The patch that this nanobody covered lay on a bacterial DUF559 domain-containing protein. It ran from an exposed strand, across neighboring strands, to the end of a helix and the loop that follows it, mixing hydrophobic side chains with backbone groups free to form hydrogen bonds. All structures here came from modelling, and the effects on binding were calculated from them rather than measured.

Target sequence: MTDRIFNKNKTKEKRRSLRQKETEAEKITWNRLRGRKFMELKFRRQYSIGEYIVDFYCPELNLVVEIDGLIHFRKENREYDKVRTEFINSLGIKVVRFRNKEVLEDIDTVLAKLKDYISDKR

Starting nanobody: EVQLVESGGGLVQPGGSLRLSCAASGRTFSIFATGWFRQAPGKGRELVASINSGNGATYYPDSVEGRFTISRDNAKRMVYLQMNSLRAEDTAVYYCAAILRESYPLQFAYWGQGTQVTVSS

Computed backbone of the complex, before any changes:
Amino acid sequence: MTDRIFNKNKTKEKRRSLRQKETEAEKITWNRLRGRKFMELKFRRQYSIGEYIVDFYCPELNLVVEIDGLIHFRKENREYDKVRTEFINSLGIKVVRFRNKEVLEDIDTVLAKLKDYISDKR
Amino acid sequence: EVQLVESGGGLVQPGGSLRLSCAASGRTFSIFATGWFRQAPGKGRELVASINSGNGATYYPDSVEGRFTISRDNAKRMVYLQMNSLRAEDTAVYYCAAILRESYPLQFAYWGQGTQVTVSS
């Protein structure tokens, strides 16, 4: 996804910092998911579903896990995310989302929530 | 690969019903999802129903929710679209399409040739 943000010039440093934190949260999460380290489930990173790329995808569960940053709350991003989520759901794939802040502060709690989500489906 | 053949289209009056069929052959065990799309003249293709092969989850857009039902018969390798309460705006060529689970990216890449549905007084 390529976004052009036309509204803030002083935010260049802030945008760079937010994207760096998003990348770091994704790296932390991937380090805990890869290699079947989480519940012996296979996750794939940066996986393409249709025209969309998702953060993490578990084929065994038809499950997408996404780490969302603050940029996803901008209006243009929310409309894009709605269409994207509807498409993914139309394939029988569920999406669970965690915020970057949650991951950066306590990945163990995020994984516990993810485990609870998966177990409730069973 | 997978081959898909639609049938069951035709002319029907408003308020009527039709059942479309999609016969799949080839690597059907690899199908991840099957969908029905429609394309009216001058418009793009629109997903109107889908079904996931693994968990059976279905999806319908608001325009057909409650009127269309997708189902499958694994033994016959068939997917069906039951269309009830048909309206003039449902007039289109209807396509069956499939995603294979080994595909990357996961996308509808296998298409039938289409079957015409015409809803007219």

Residues are numbered sequentially along each chain, not by an antibody scheme. In the starting model, the binder's CDR3 lay along target Q46 to G50, while CDR2 hydrogen-bonded to the backbone of target S90, L91 and G92. Each mutant was compared with the reference, meaning the best design up to that point.

## Mutant 1: I99L/Q107D

These swaps were both in CDR3, where I99 rested against target L91 and Q107 only grazed target G50. The pair was predicted to weaken binding, and the starting design remained the reference.

The mutant could not be placed on the target with confidence, so it had no reliable contacts to inspect. Leucine branches at a different point from isoleucine, and aspartate is shorter than glutamine and charged. Either difference might have unsettled the loop.

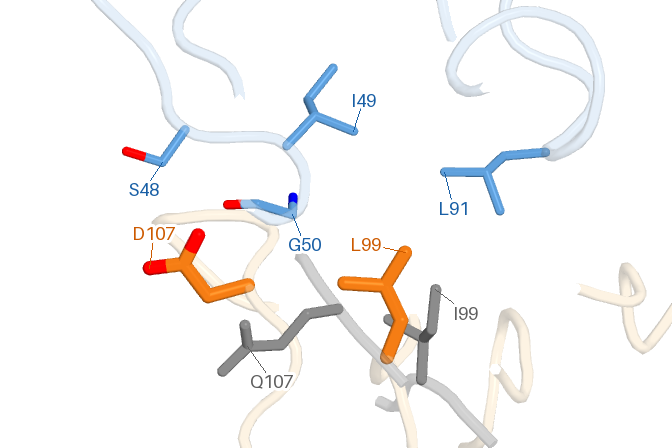
I99L/Q107D beside target S48, I49, G50 and L91, with old side chains in gray, new ones in orange and target residues in blue. Here and below, any dashes link polar atoms that lie close in one sampled model; the discussion ignores those that don't recur across predictions.

## Mutant 2: Y104E

In CDR3, Y104 lay against target Y47 and S48, hydrogen-bonding to the backbone of Q46 and S48 and to the S48 side chain. With glutamate in its place, predicted binding was greatly improved, and this mutant became the reference.

The contacts did not explain the gain. E104 still leaned on target Y47, but the hydrogen bonds were gone, and binder L106 lost touch with target Y57. An acidic group may suit the neighborhood of target R44, although no salt bridge from E104 was seen.

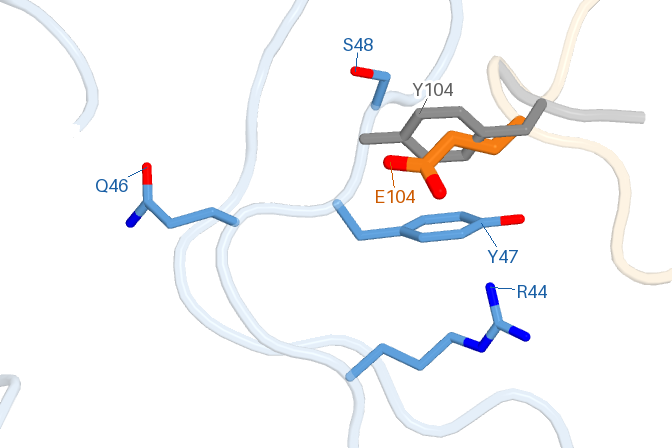
Y104E with target R44, Q46, Y47 and S48.

## Mutant 3: L106N/F108W

L106 paired its backbone with that of target S48 and G50 and set its side chain against I49. Further along CDR3, F108 pressed on target L91. The calculation strongly disfavored the double swap, which was dropped.

No dependable pose emerged. Asparagine would put a polar amide against a hydrophobic isoleucine, and tryptophan might not fit the space that phenylalanine occupied. Their separate effects could not be told apart.

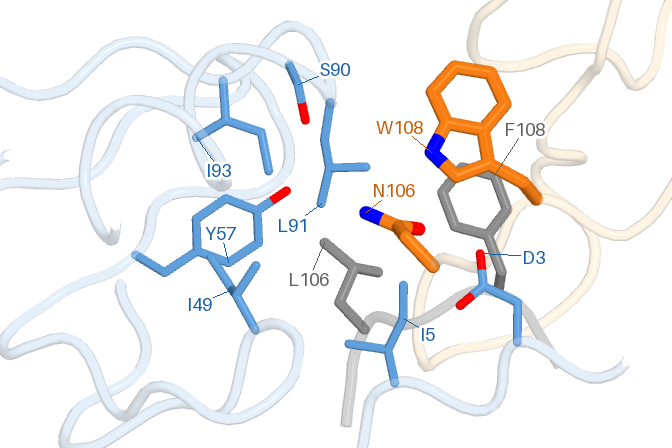
L106N/F108W among target residues including I49, Y57, L91 and I93.

## Mutant 4: F32L

The ring of F32, in CDR1, sat against target N62 and I93. The leucine version was predicted to bind worse and was not kept.

L32 only brushed target L91, and the nanobody shifted position. Binder F37 and L47 now reached target E51 and F87, respectively, and binder N52 bonded to the backbone of target S90. In exchange, CDR2 gave up the hydrogen bonds from S50 and N55 and the packing of Y59. In this background, the ring may have helped hold CDR2 in register.

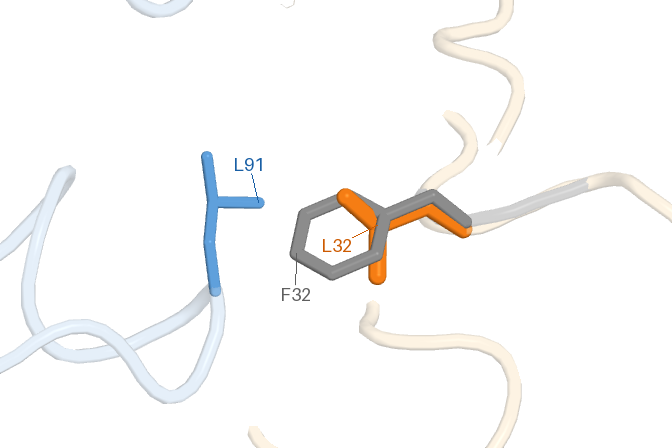
F32L near target L91, with the earlier binder superimposed on the new pose.

## Mutant 5: Y59H/F108L

Both swaps replaced a large aromatic residue facing the target's helix: Y59 of CDR2 lay on target S90, and F108 of CDR3 on L91. Predicted binding was sharply reduced, so the reference stood.

The modelling did not settle on an arrangement for the complex. Histidine and leucine each offer less surface than the residue they replaced, so thinner coverage of the helix was a plausible cause, though neither was tested alone.

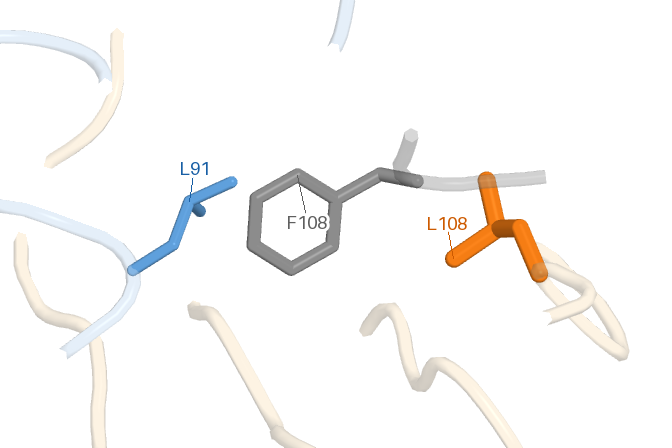
F108L beside target L91, with the mutant overlaid on the reference pose.

## Mutant 6: E102D

E102, in CDR3, had no consistent contact with the target in the reference. Shortening it by one carbon was predicted to weaken binding, and glutamate was retained.

D102 made no lasting contact either, leaving no direct explanation. One possibility was that the longer side chain brought its negative charge closer to target R44.

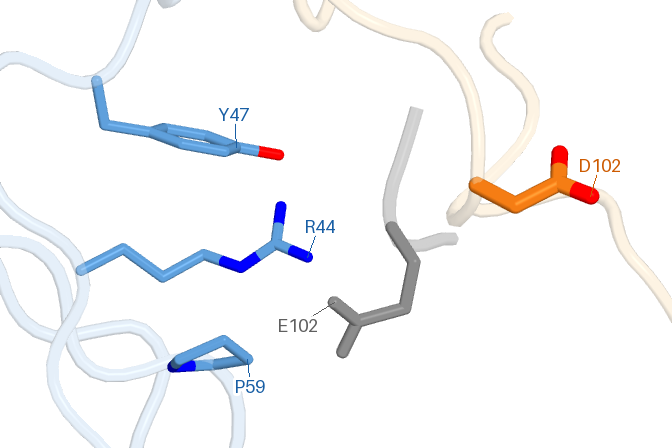
E102D with target R44, Y47 and P59.

## Mutant 7: E102D/E104Y

This mutant combined aspartate at 102, where glutamate had no stable partner, with a return to tyrosine at 104, where glutamate rested on target Y47. It was predicted to bind much worse and was set aside.

Its placement on the target was uncertain. The result did agree with the single swaps, in which glutamate had been preferred to aspartate at 102 and to tyrosine at 104.

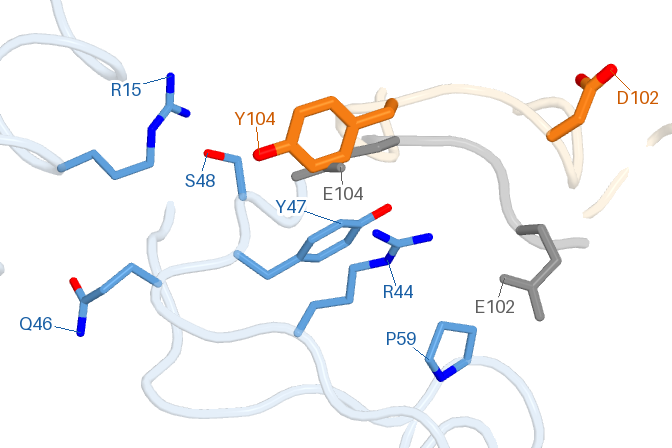
E102D/E104Y among target residues including R44, Q46, Y47, S48 and P59.

## Mutant 8: L106V/F108V

Valine replaced both L106, which followed the target strand and touched I49, and F108, which covered target L91. A large loss of binding was predicted, and neither swap went forward.

There was no trustworthy model of the bound mutant. Valine is hydrophobic but short, and may have failed to reach these partners. Together with mutant 3, this suggested that the pair of positions was sensitive to size and shape as well as polarity.

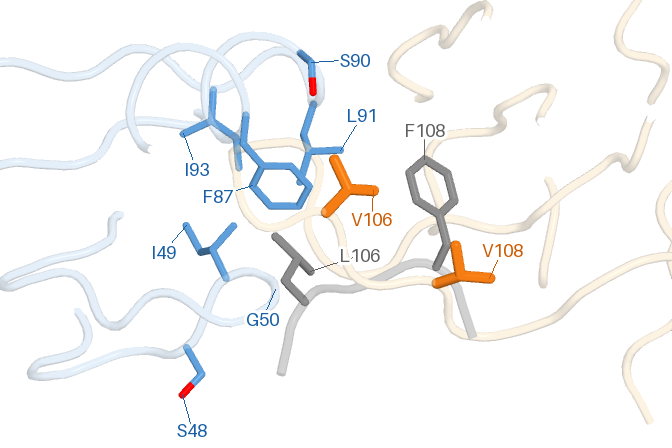
L106V/F108V overlaid on the reference pose, near target residues including I49, F87, L91 and I93.

## Mutant 9: A33V/Q107E

A33, in CDR1, did not consistently reach the target, and Q107, in CDR3, just skimmed target G50. The calculation favored this pair, and the new reference carried both swaps along with Y104E.

V33 now packed against target L91, while E107 remained at the fringe of G50. Elsewhere, binder N52 gained a hydrogen bond to target N62, and binder L106 regained its contact with target Y57. Valine's extra methyl groups probably filled space beside the leucine, but the added charge at 107 could also have contributed.

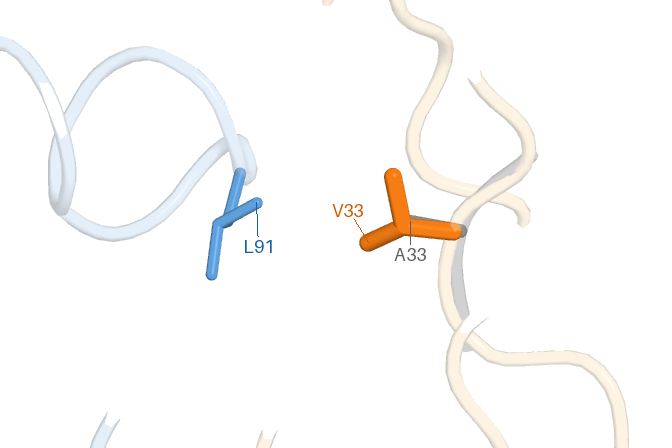
A33V next to target L91.

## Mutant 10: A57K

Binder A57 sat in CDR2, in glancing contact with target G92. Lysine here was predicted to weaken binding substantially, so alanine stayed.

No convincing pose was found. A long, positively charged side chain might have crowded the target loop or been repelled by nearby target K94.

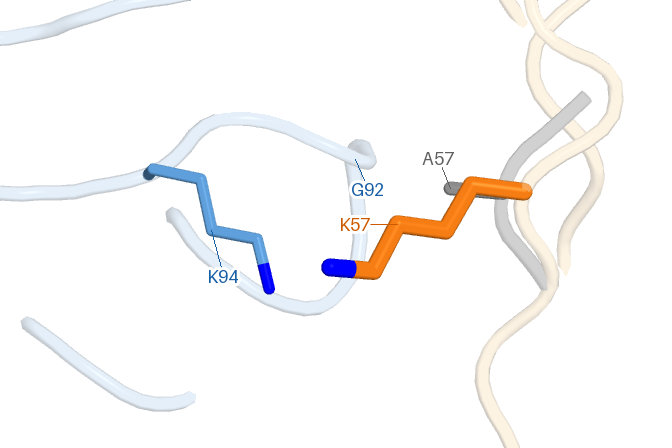
A57K overlaid on the reference pose, with target G92 and K94.

## Mutant 11: V33M/Y59S

In the current reference, V33 touched target L91, and binder Y59 lay across target E86 and S90 while hydrogen-bonding to E86. Predicted binding fell steeply with the two swaps, and both were discarded.

The bound arrangement was again unresolved. Serine keeps a hydroxyl but lacks the ring that held it out toward E86, and methionine may have been too long for the space beside L91. Either could have accounted for the loss.

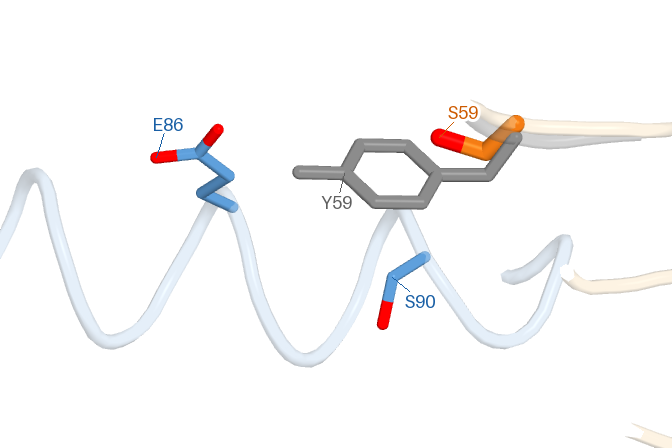
Y59S overlaid on the reference pose, facing target E86 and S90.

## Mutant 12: F32L

This CDR1 swap was repeated with V33 and E107 now present, and with F32 still lying against target N62 and I93. Predicted binding was essentially unchanged, and the reference kept its phenylalanine.

L32 made only light contact with target Y57 and N62, while binder N52 picked up packing on target G92. The CDR2 losses of mutant 4 did not recur. Perhaps the neighboring V33 steadied the nanobody enough to make the ring less important, a reminder that a swap's effect can depend on its background.

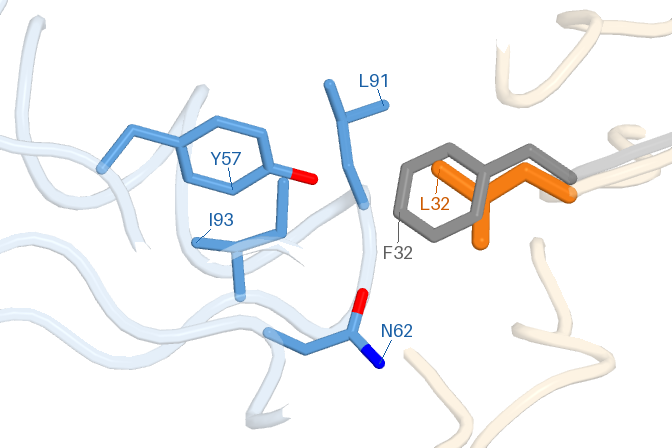
F32L with target Y57, N62, L91 and I93.

## Mutant 13: F32L/E104D

Here F32, with its contacts to target N62 and I93, was changed together with E104, which by now packed on target Y47 and S48 and hydrogen-bonded to the S48 backbone. The combination was heavily disfavored by the calculation and went no further.

It yielded no reliable pose. Since F32L alone had been neutral in this reference, E104D was the likely cause, by itself or in concert with the leucine. Aspartate preserves the charge, which suggested that glutamate's reach mattered too.

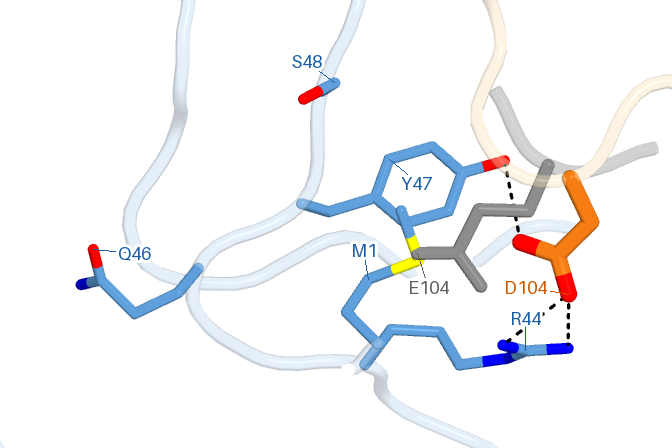
E104D among target residues including R44, Q46, Y47 and S48.

## Mutant 14: S103I

S103, in CDR3, used its backbone to hydrogen-bond with target Y47. The isoleucine mutant was predicted to bind far worse, leaving the reference in place.

I103 had no persistent contact with the target. Binder E104, N52 and Y59 also lost their hydrogen bonds to target S48, N62 and E86, respectively. A bulky, β-branched side chain may have reshaped the loop, with effects that spread as far as CDR2.

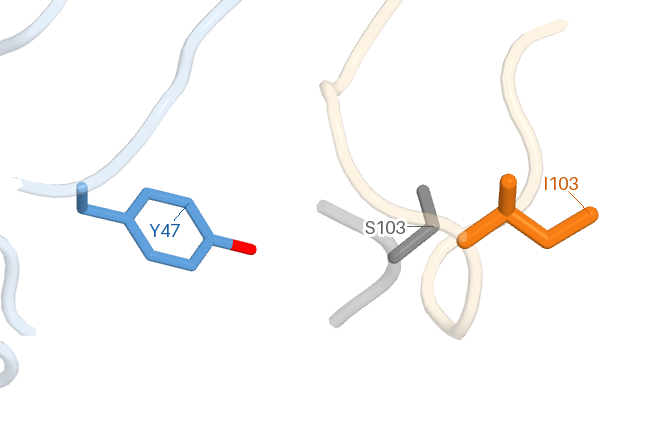
S103I beside target Y47.

## Mutant 15: G54S/I99V

G54, in CDR2, had no regular partner on the target, whereas I99, in CDR3, rested on target L91. Together the swaps were predicted to strengthen binding, and both were adopted.

S54 formed a hydrogen bond with target N62, and binder N52 packed against target G92. The smaller V99 only grazed target L91. The serine hydroxyl, well suited to an asparagine amide, offered the more visible explanation, but valine might also have relieved crowding around the leucine.

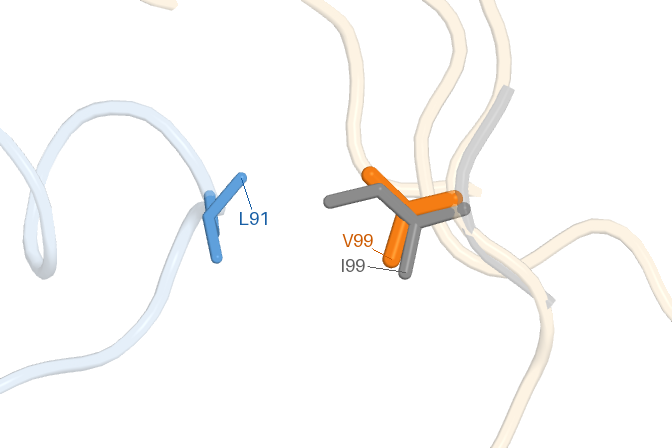
I99V next to target L91.

## The resulting design

The best design overall was mutant 15, which differed from the start by A33V/G54S/I99V/Y104E/Q107E. It was predicted to bind far better than the starting nanobody, and its interface was modelled with confidence. In that model, binder E102 also formed a salt bridge with target R44, packed on P59 and made a backbone hydrogen bond to Y47.

Final nanobody: EVQLVESGGGLVQPGGSLRLSCAASGRTFSIFVTGWFRQAPGKGRELVASINSSNGATYYPDSVEGRFTISRDNAKRMVYLQMNSLRAEDTAVYYCAAVLRESEPLEFAYWGQGTQVTVSS

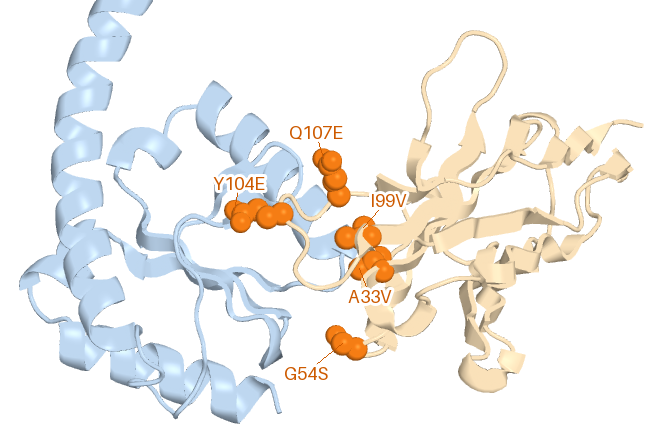
The whole final complex, with the target in pale blue, the binder in pale orange and the side chains that differ from the start as orange spheres.

Along the target strand from Y47 to G50, the predictions favored a CDR3 with glutamate at 102 and 104 and a small serine between them. Leucine at 106 supplied backbone pairing and hydrophobic contact with target Y47, I49 and Y57. Around target L91, the preferred designs had valine at 33 and phenylalanine at 108, with valine accepted at 99. Phenylalanine at 32 covered target I93, though its importance depended on the background.

For target N62 and the backbone from S90 to G92, the calculation favored small polar CDR2 side chains, namely S50, N52, S54 and N55, with binder Y59 lying over the helix. The predictions argued against shortening the glutamates at 102 or 104, restoring tyrosine at 104, or placing isoleucine at 103 or lysine at 57. They also disfavored every mutant that altered binder Y59, L106 or F108, although those positions were only ever changed in pairs.